# Substitutions in a helical minibinder against a Capnocytophaga protein

An arginine projects from a strand of the C-type lysozyme inhibitor domain-containing protein from Capnocytophaga, placing a positive charge beside a largely nonpolar surface. That surface was the site for a 93-residue minibinder with four helices.

Target sequence: MKKSILWTVFVVLFFSYGYTNAQEQRECIPSNGEMWSSLLQRCVKFEEGVRLDPIDSEQREVFFSLAAFFNADKSKMEVFAEGAPLIMDKKEGNTYQNGKYSYNADKQEFFVDGKLTFRGVKK

Starting binder sequence: MSEMAKKLMYTARVIFKELGGKEAIKAIKEFRELFDEFGPTENEANSILINLNWMKEDIKELGIKDAEEIEKEIDKFIKKVERYLKRLRKKNQ

Predicted structure:
Amino acid sequence: MKKSILWTVFVVLFFSYGYTNAQEQRECIPSNGEMWSSLLQRCVKFEEGVRLDPIDSEQREVFFSLAAFFNADKSKMEVFAEGAPLIMDKKEGNTYQNGKYSYNADKQEFFVDGKLTFRGVKK
Amino acid sequence: MSEMAKKLMYTARVIFKELGGKEAIKAIKEFRELFDEFGPTENEANSILINLNWMKEDIKELGIKDAEEIEKEIDKFIKKVERYLKRLRKKNQ
């Protein structure tokens, strides 16, 4: 059997088994603003997401923003925040929740422990 | 609140609240030089990337003093984070 045929079969099996997802994740280009989205299973650009800025600029102890992305049917959202990304589930009224975190998608308001903490940037 | 998050907050404050120029450039360079020492996870590095990219957009939109030089130093930092992420992925192979 030719070496090129064996290599092709190996690479295809390797990608299909699970390293395909890791391989796609590694192909994101951070210098172009790309990062891997576990929810969307692809590279996303930060511009594709909803930018959530900290509320109350006069009391800002935090000067960083969050990025939020939605899956196709909008049943879930992913927030790139402190540490690991948050996956949040849609609830009634176009709201999303995961534990102490909640998001009102109509108002673009993000709450931590019931406190309004981040707000979407208006276009 | 990690020390890296505190350094990001300081850097952003110098750029947007206290005045740009040499102090902003110094703050970005100091943070960039210390980045590897924080040992960020991939998720922490992605958070820095998001904020570095939005800082660049805000600097352009607001017309911050010395914006071109500040953006140039931010671009160097973004490329450093890219190299760091590539190293993390090679170690995990």

All structures and effects on binding came from computational prediction, and none was measured.

In the starting design, helix 3 lay across this arginine, target Arg51, and its neighbors Phe46, Phe64 and Ser65. Helix 1 met target residues Glu61 to Phe64, while helix 4 rested against target Pro30 and Ser31. A script chose the substitutions, and each variant was built from and compared with the incumbent, the best design up to that point.

## R89E

R89E, in helix 4, left predicted affinity about the same. Binder Arg89 had only grazed target Cys28, whereas the glutamate lay against target Arg26, though without forming a salt bridge. The binder also shifted, and its Met9 lost contact with target Glu61 and Val62, perhaps offsetting any gain. The starting design remained the incumbent.

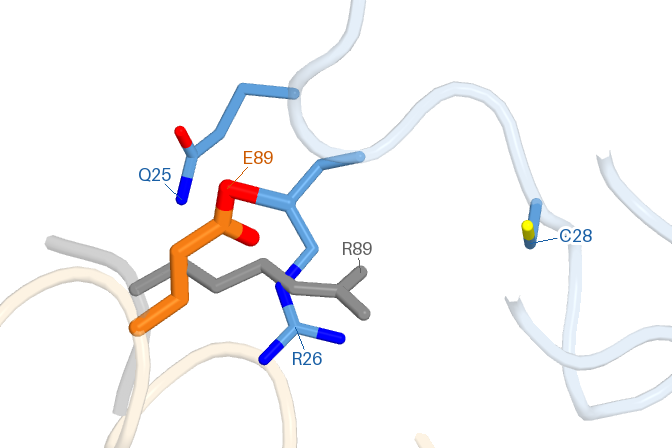
R89E is shown near target Gln25, Arg26 and Cys28, with the old side chain gray, the new one orange and target residues blue. Here and below, any dashes link polar atoms that lie close in one sampled model; the text follows the consensus of the predictions, so the two can differ.

## N43Y

With N43Y, in helix 3, predicted affinity rose. The asparagine had touched Gly83 and Ala84 in a target loop. The longer tyrosine reached target Pro85 and hydrogen-bonded to target Ser38, and nearby binder Glu44 and Asn46 gained contacts. Aromatic rings sit well against proline, which may explain the benefit. Tyr43 was carried forward.

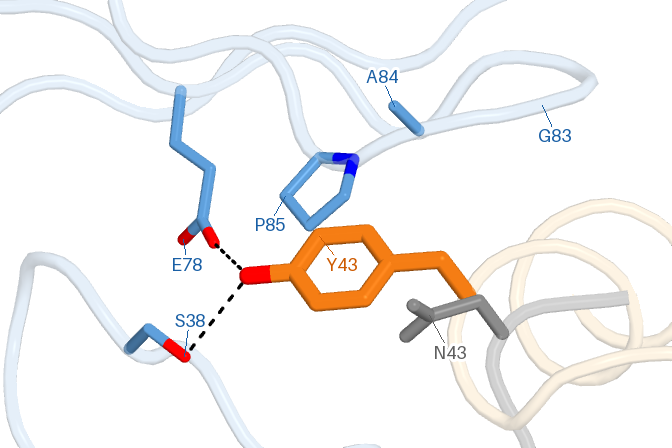
N43Y is shown with target Ser38, Gly83, Ala84 and Pro85.

## M1I+W54R

M1I+W54R came out far behind in the prediction and was discarded. Binder Met1, at the chain's start, had only brushed target Glu82, while Trp54 in helix 3 had lain against target Phe46 and Arg51. The variant could not be placed reliably, so its contacts are unknown. Replacing an aromatic ring with a positive charge beside target Arg51 is the likelier cause, although neither substitution was tested alone.

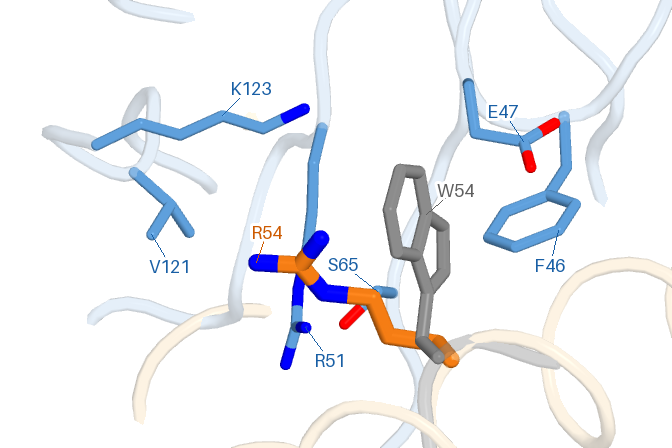
W54R is shown near target Phe46, Glu47, Arg51 and Ser65, with the variant laid onto the earlier design's pose.

## N53H

N53H, in helix 3, finished about level with the incumbent in the prediction. The histidine kept the asparagine's contact with target Phe46 and added hydrogen bonds to the backbone of target Pro30 and Gly33. Elsewhere, some contacts formed, but binder Ser2 and Tyr43 lost hydrogen bonds, so gains and losses may have cancelled. The variant was not kept.

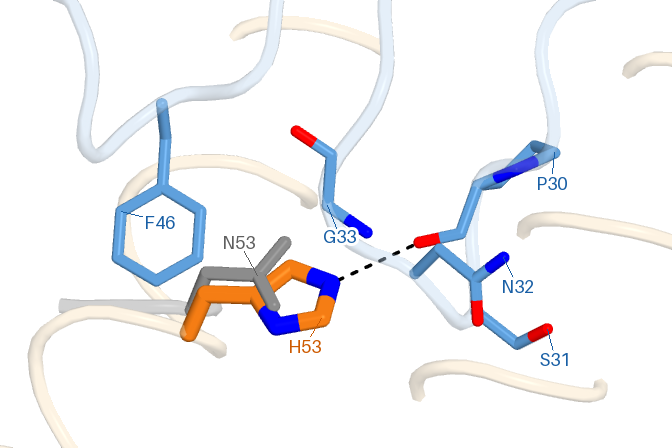
N53H is shown with target Pro30, Gly33 and Phe46.

## W54F

Predicted affinity rose with W54F, in helix 3. Like the tryptophan, the phenylalanine lay against target Phe46 and Arg51, but it also touched target Ser65, and its backbone hydrogen-bonded to Arg51. The binder shifted, giving up some helix 1 contacts while its Lys6 formed a salt bridge with target Glu82 and its Tyr10 met target Phe63. The smaller ring may have allowed a better fit while preserving aromatic packing. This variant became the incumbent.

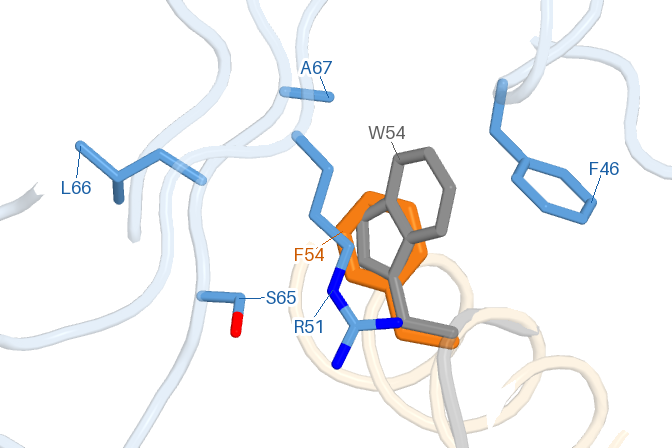
W54F is shown with target Phe46, Arg51 and Ser65, with the old binder laid onto the new pose.

## L49I

L49I made no appreciable difference to predicted affinity. Leucine and isoleucine are nonpolar and equal in size, and both rested on target Pro30 from this helix 3 position. Binder Ile50 lost its contact with target Ala67 at no evident cost. The incumbent stayed.

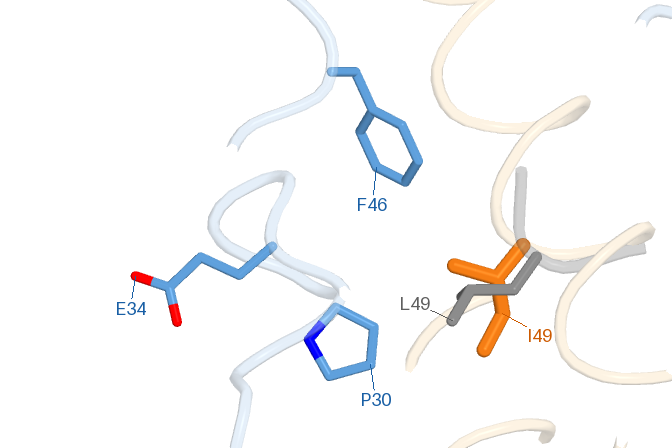
L49I is shown with target Pro30, Glu34 and Phe46.

## Y43L

Predicted affinity fell sharply with Y43L. The tyrosine had spanned target Gly83, Ala84 and Pro85, but leucine reached only Ala84. The binder moved, losing the contacts recently gained by its Lys6 and Tyr10. Since tyrosine outdid both polar asparagine and nonpolar leucine, its reach and flat ring probably mattered more than hydrophobicity alone. Binder Tyr43 was retained.

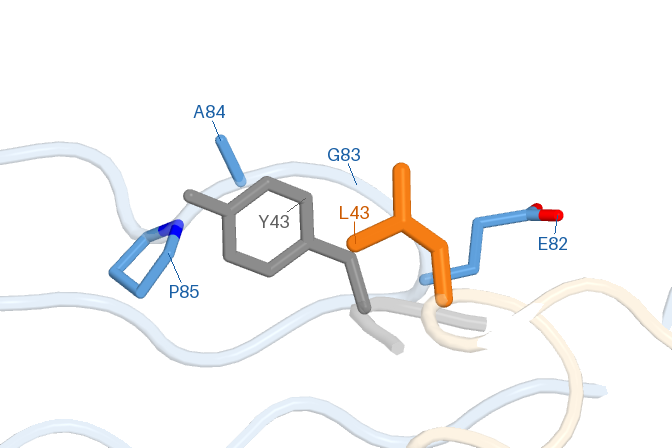
Y43L is shown beside target Glu82, Gly83, Ala84 and Pro85.

## E37Q+N92I

E37Q+N92I left the prediction essentially unchanged. Binder positions 37, in helix 2, and 92, in helix 4, had no lasting contact with the target before or after, so their altered chemistry presumably had little to act on. Neither substitution was kept.

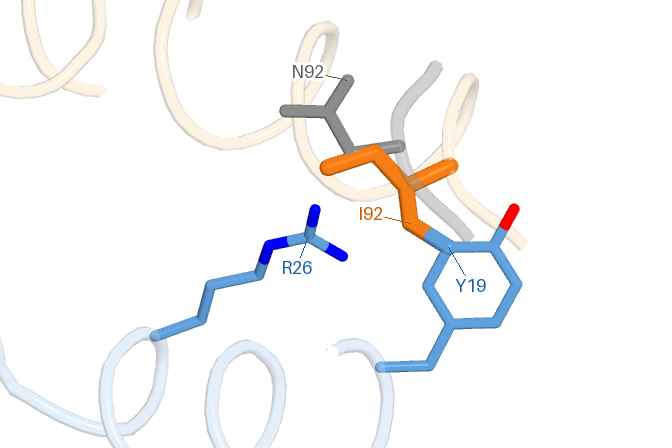
N92I is shown with target Tyr19 and Arg26.

## L49V+D58L

The helix 3 pair L49V+D58L landed far behind in the prediction and was dropped. Binder Leu49 had touched target Pro30, and binder Asp58 had formed a salt bridge with target Arg51. No dependable arrangement emerged for the variant. Leucine cannot pair with a charge, making the lost bridge a plausible cause, but the shorter valine may also have contributed.

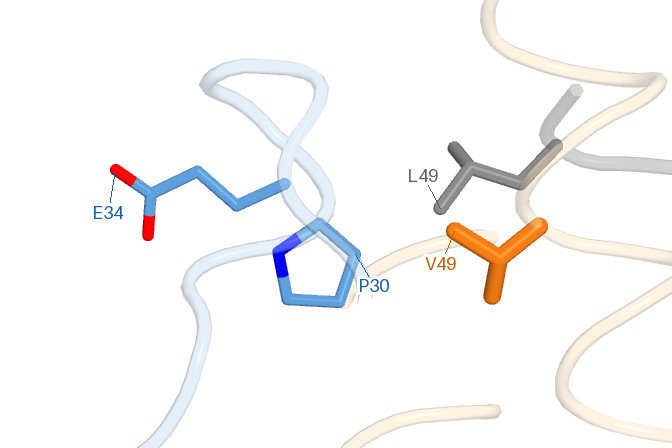
L49V is shown with target Pro30 and Glu34.

## S47G+E82Q

S47G+E82Q brought a large fall in predicted affinity. In helix 4, the glutamine stayed against target Pro30 and Ser31 but lacked the hydrogen bond that binder Glu82 had made to Ser31. In helix 3, binder position 47 only skimmed the target as either serine or glycine, though glycine tends to destabilize helices. Either change could underlie the accompanying shift, which broke the salt bridge from binder Lys6. The incumbent stood.

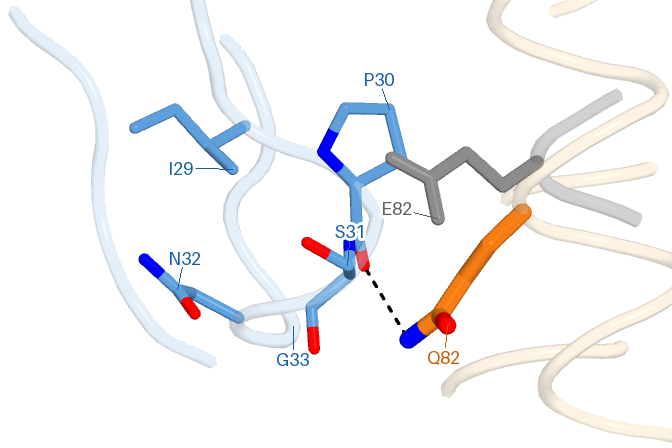
E82Q is shown with target Pro30, Ser31 and their neighbors.

## L49I+N53H

L49I+N53H came out ahead in the prediction, and both substitutions were carried forward. Binder Ile49 kept the contact with target Pro30. Binder His53 stayed against target Phe46 and again added hydrogen bonds to the backbone of target Pro30 and Gly33, a dual role that suits a ring bearing polar nitrogens. Binder Ser47, Ile48 and Phe54 also gained contacts.

Each substitution had been neutral alone, but N53H had been tried before W54F. The histidine may therefore have needed binder Ile49, Phe54 or both to pay off.

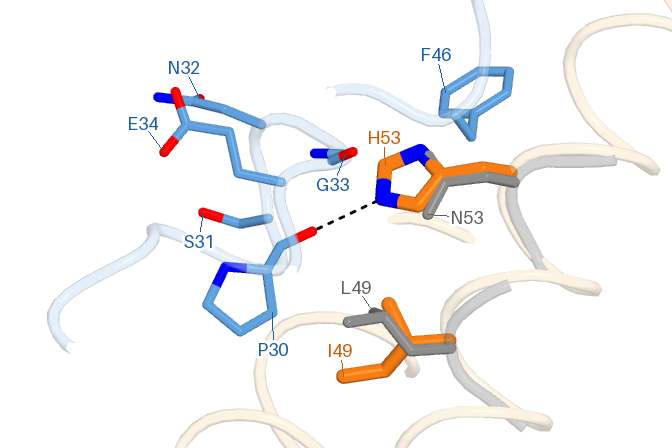
L49I+N53H is shown with target Pro30, Gly33, Glu34 and Phe46.

## N51F+H53I

With N51F+H53I, predicted affinity fell steeply, and the pair was discarded. Binder Asn51, in helix 3, had touched target Phe64 and hydrogen-bonded to the backbone of target Ser65, much as binder His53 had bonded to target Pro30 and Gly33. The variant's position on the target was too uncertain to interpret. Neither new side chain can make such bonds, a likely problem that cannot be assigned to one substitution.

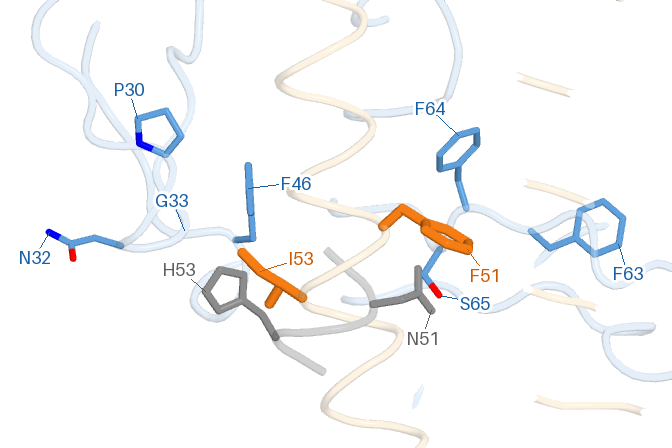
N51F+H53I is shown with target Pro30, Gly33, Phe46, Phe64 and Ser65.

## K29R

Predicted affinity held steady with K29R. This helix 2 position kept its positive charge, and neither side chain engaged the target consistently. A hydrogen bond from binder Lys79 to target Ser31 disappeared without apparent penalty. The incumbent was unchanged.

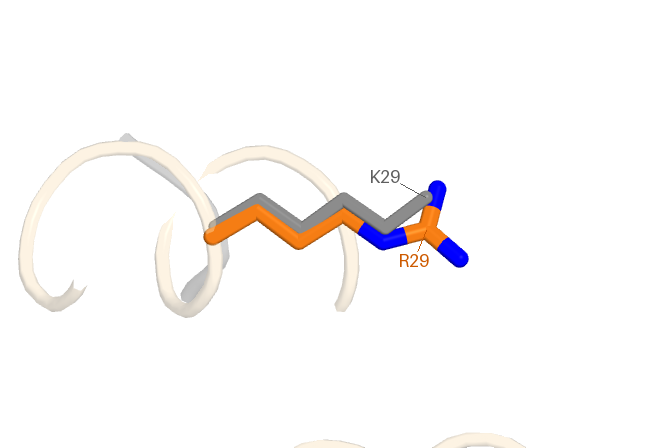
K29R is shown with no target residue close enough to be drawn.

## I49V+D58E

I49V+D58E came out behind in the prediction and was not kept. The valine still touched target Pro30, and the glutamate preserved the salt bridge to target Arg51, so the local contacts do not explain the result. Binder Met1 and Met9 lost target Phe64, suggesting that the altered side-chain lengths disturbed the fit farther away.

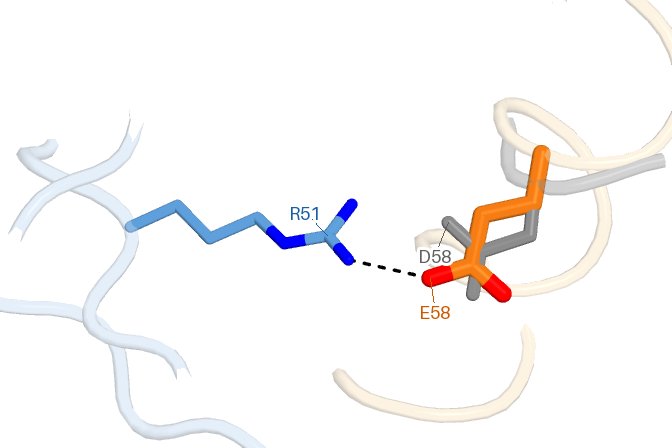
D58E is shown with target Arg51, with the old binder laid onto the new pose.

## R13D+N51Q

R13D+N51Q roughly tied with the incumbent in the prediction. Binder Arg13, in helix 1, had grazed target Ser65, and the aspartate found no regular partner. Binder Gln51 reproduced the asparagine's contacts with target Phe64 and Ser65, including the backbone hydrogen bond. The shared amide group probably made that exchange tolerable. Neither substitution was adopted.

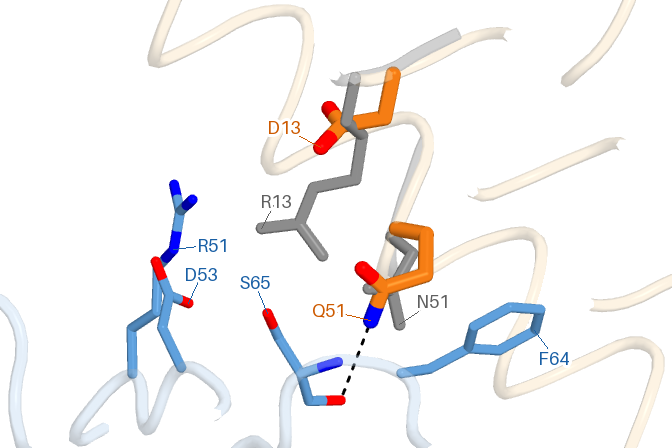
R13D+N51Q is shown with target Arg51, Asp53, Phe64 and Ser65.

## E57Y+D58W

E57Y+D58W put the design far behind in the prediction and was rejected. Binder Glu57 and Asp58, in helix 3, had both formed salt bridges with target Arg51, and Glu57 had also touched target Phe46. The variant yielded no trustworthy complex. Losing both negative charges, adding bulky rings, or the two effects together could account for the fall.

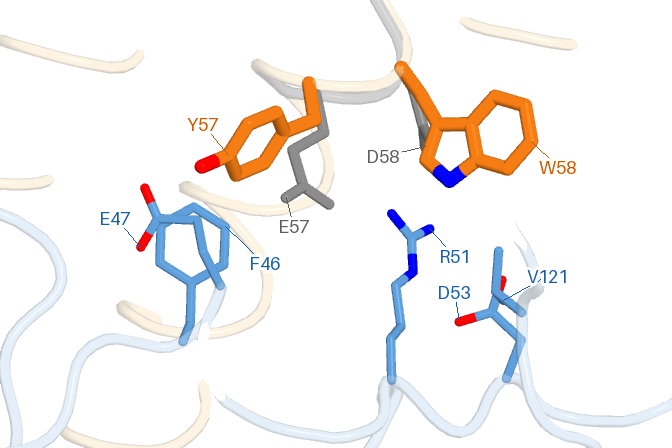
E57Y+D58W is shown near target Phe46, Glu47 and Arg51, with the variant laid onto the earlier design's pose.

## F16I+K17E

Predicted affinity rose greatly with F16I+K17E, which became the incumbent. Neither helix 1 position had been in sustained contact with the target in the preceding incumbent. Binder Ile16 still was not, but Glu17 formed a salt bridge with target Arg60, even as binder Arg13 came near that same positive charge. The charge reversal is the more evident explanation, although an indirect contribution from F16I cannot be excluded.

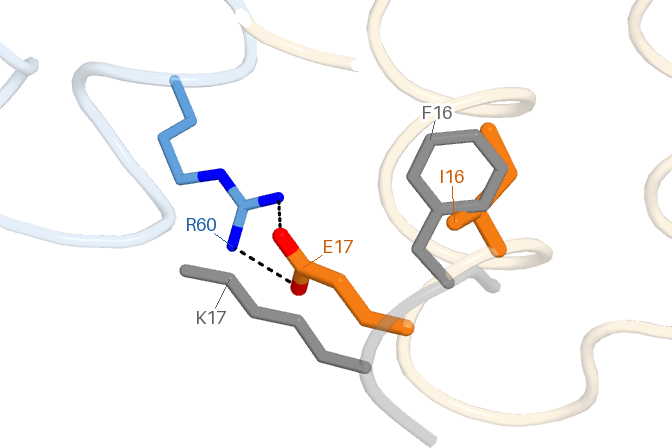
F16I+K17E is shown with target Arg60.

## N51M

N51M produced a steep fall in predicted affinity and was not kept. Methionine still touched target Phe64 but lost the asparagine's contact and backbone hydrogen bond with target Ser65. This single substitution suggests that the bond mattered, which fits the tolerated variant containing glutamine and the heavy loss in the one containing phenylalanine.

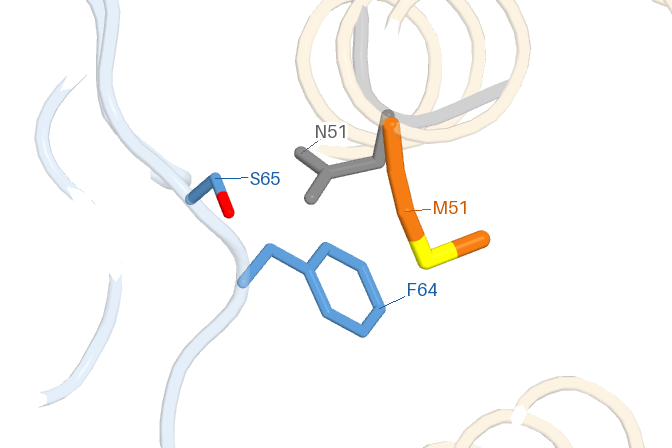
N51M is shown with target Phe64 and Ser65.

## The final design

The best design carried F16I+K17E+N43Y+L49I+N53H+W54F. It came out far ahead of the start in the prediction, with a confidently modelled interface.

Final binder sequence: MSEMAKKLMYTARVIIEELGGKEAIKAIKEFRELFDEFGPTEYEANSIIINLHFMKEDIKELGIKDAEEIEKEIDKFIKKVERYLKRLRKKNQ

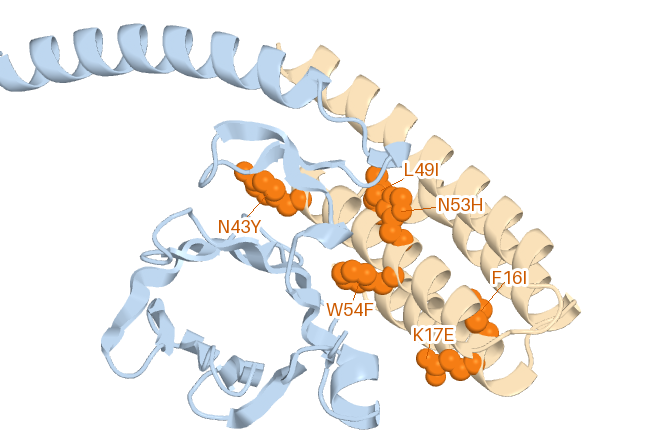
The final complex is shown with the target pale blue, the binder pale orange and side chains that differ from the start as orange spheres.

## What this target wants from a binder

The predictions favored an interface carried by binder helix 3. They preferred tyrosine at position 43 against the target's Gly83 to Pro85 loop, and an amide at 51 that could bond to the backbone of target Ser65. Nonpolar residues at 49 and 50 covered target Pro30, Met35 and Phe46, and histidine at 53 helped in combination with isoleucine at 49. Around target Arg51, the favored arrangement was phenylalanine at 54 with acidic residues at 57 and 58.

On the flanks, the best design paired binder Glu17 with target Arg60 and kept binder Glu82 hydrogen-bonded to target Ser31, though both positions were tested only in double substitutions. Changes at binder positions 29, 37, 89 and 92 made little predicted difference.

The predictions argued directly against leucine at binder position 43 and methionine at 51. With less certainty, because the substitutions came in pairs, they also disfavored glycine at 47, valine at 49, a positive charge at 54, and nonpolar or aromatic replacements for the acidic residues facing target Arg51.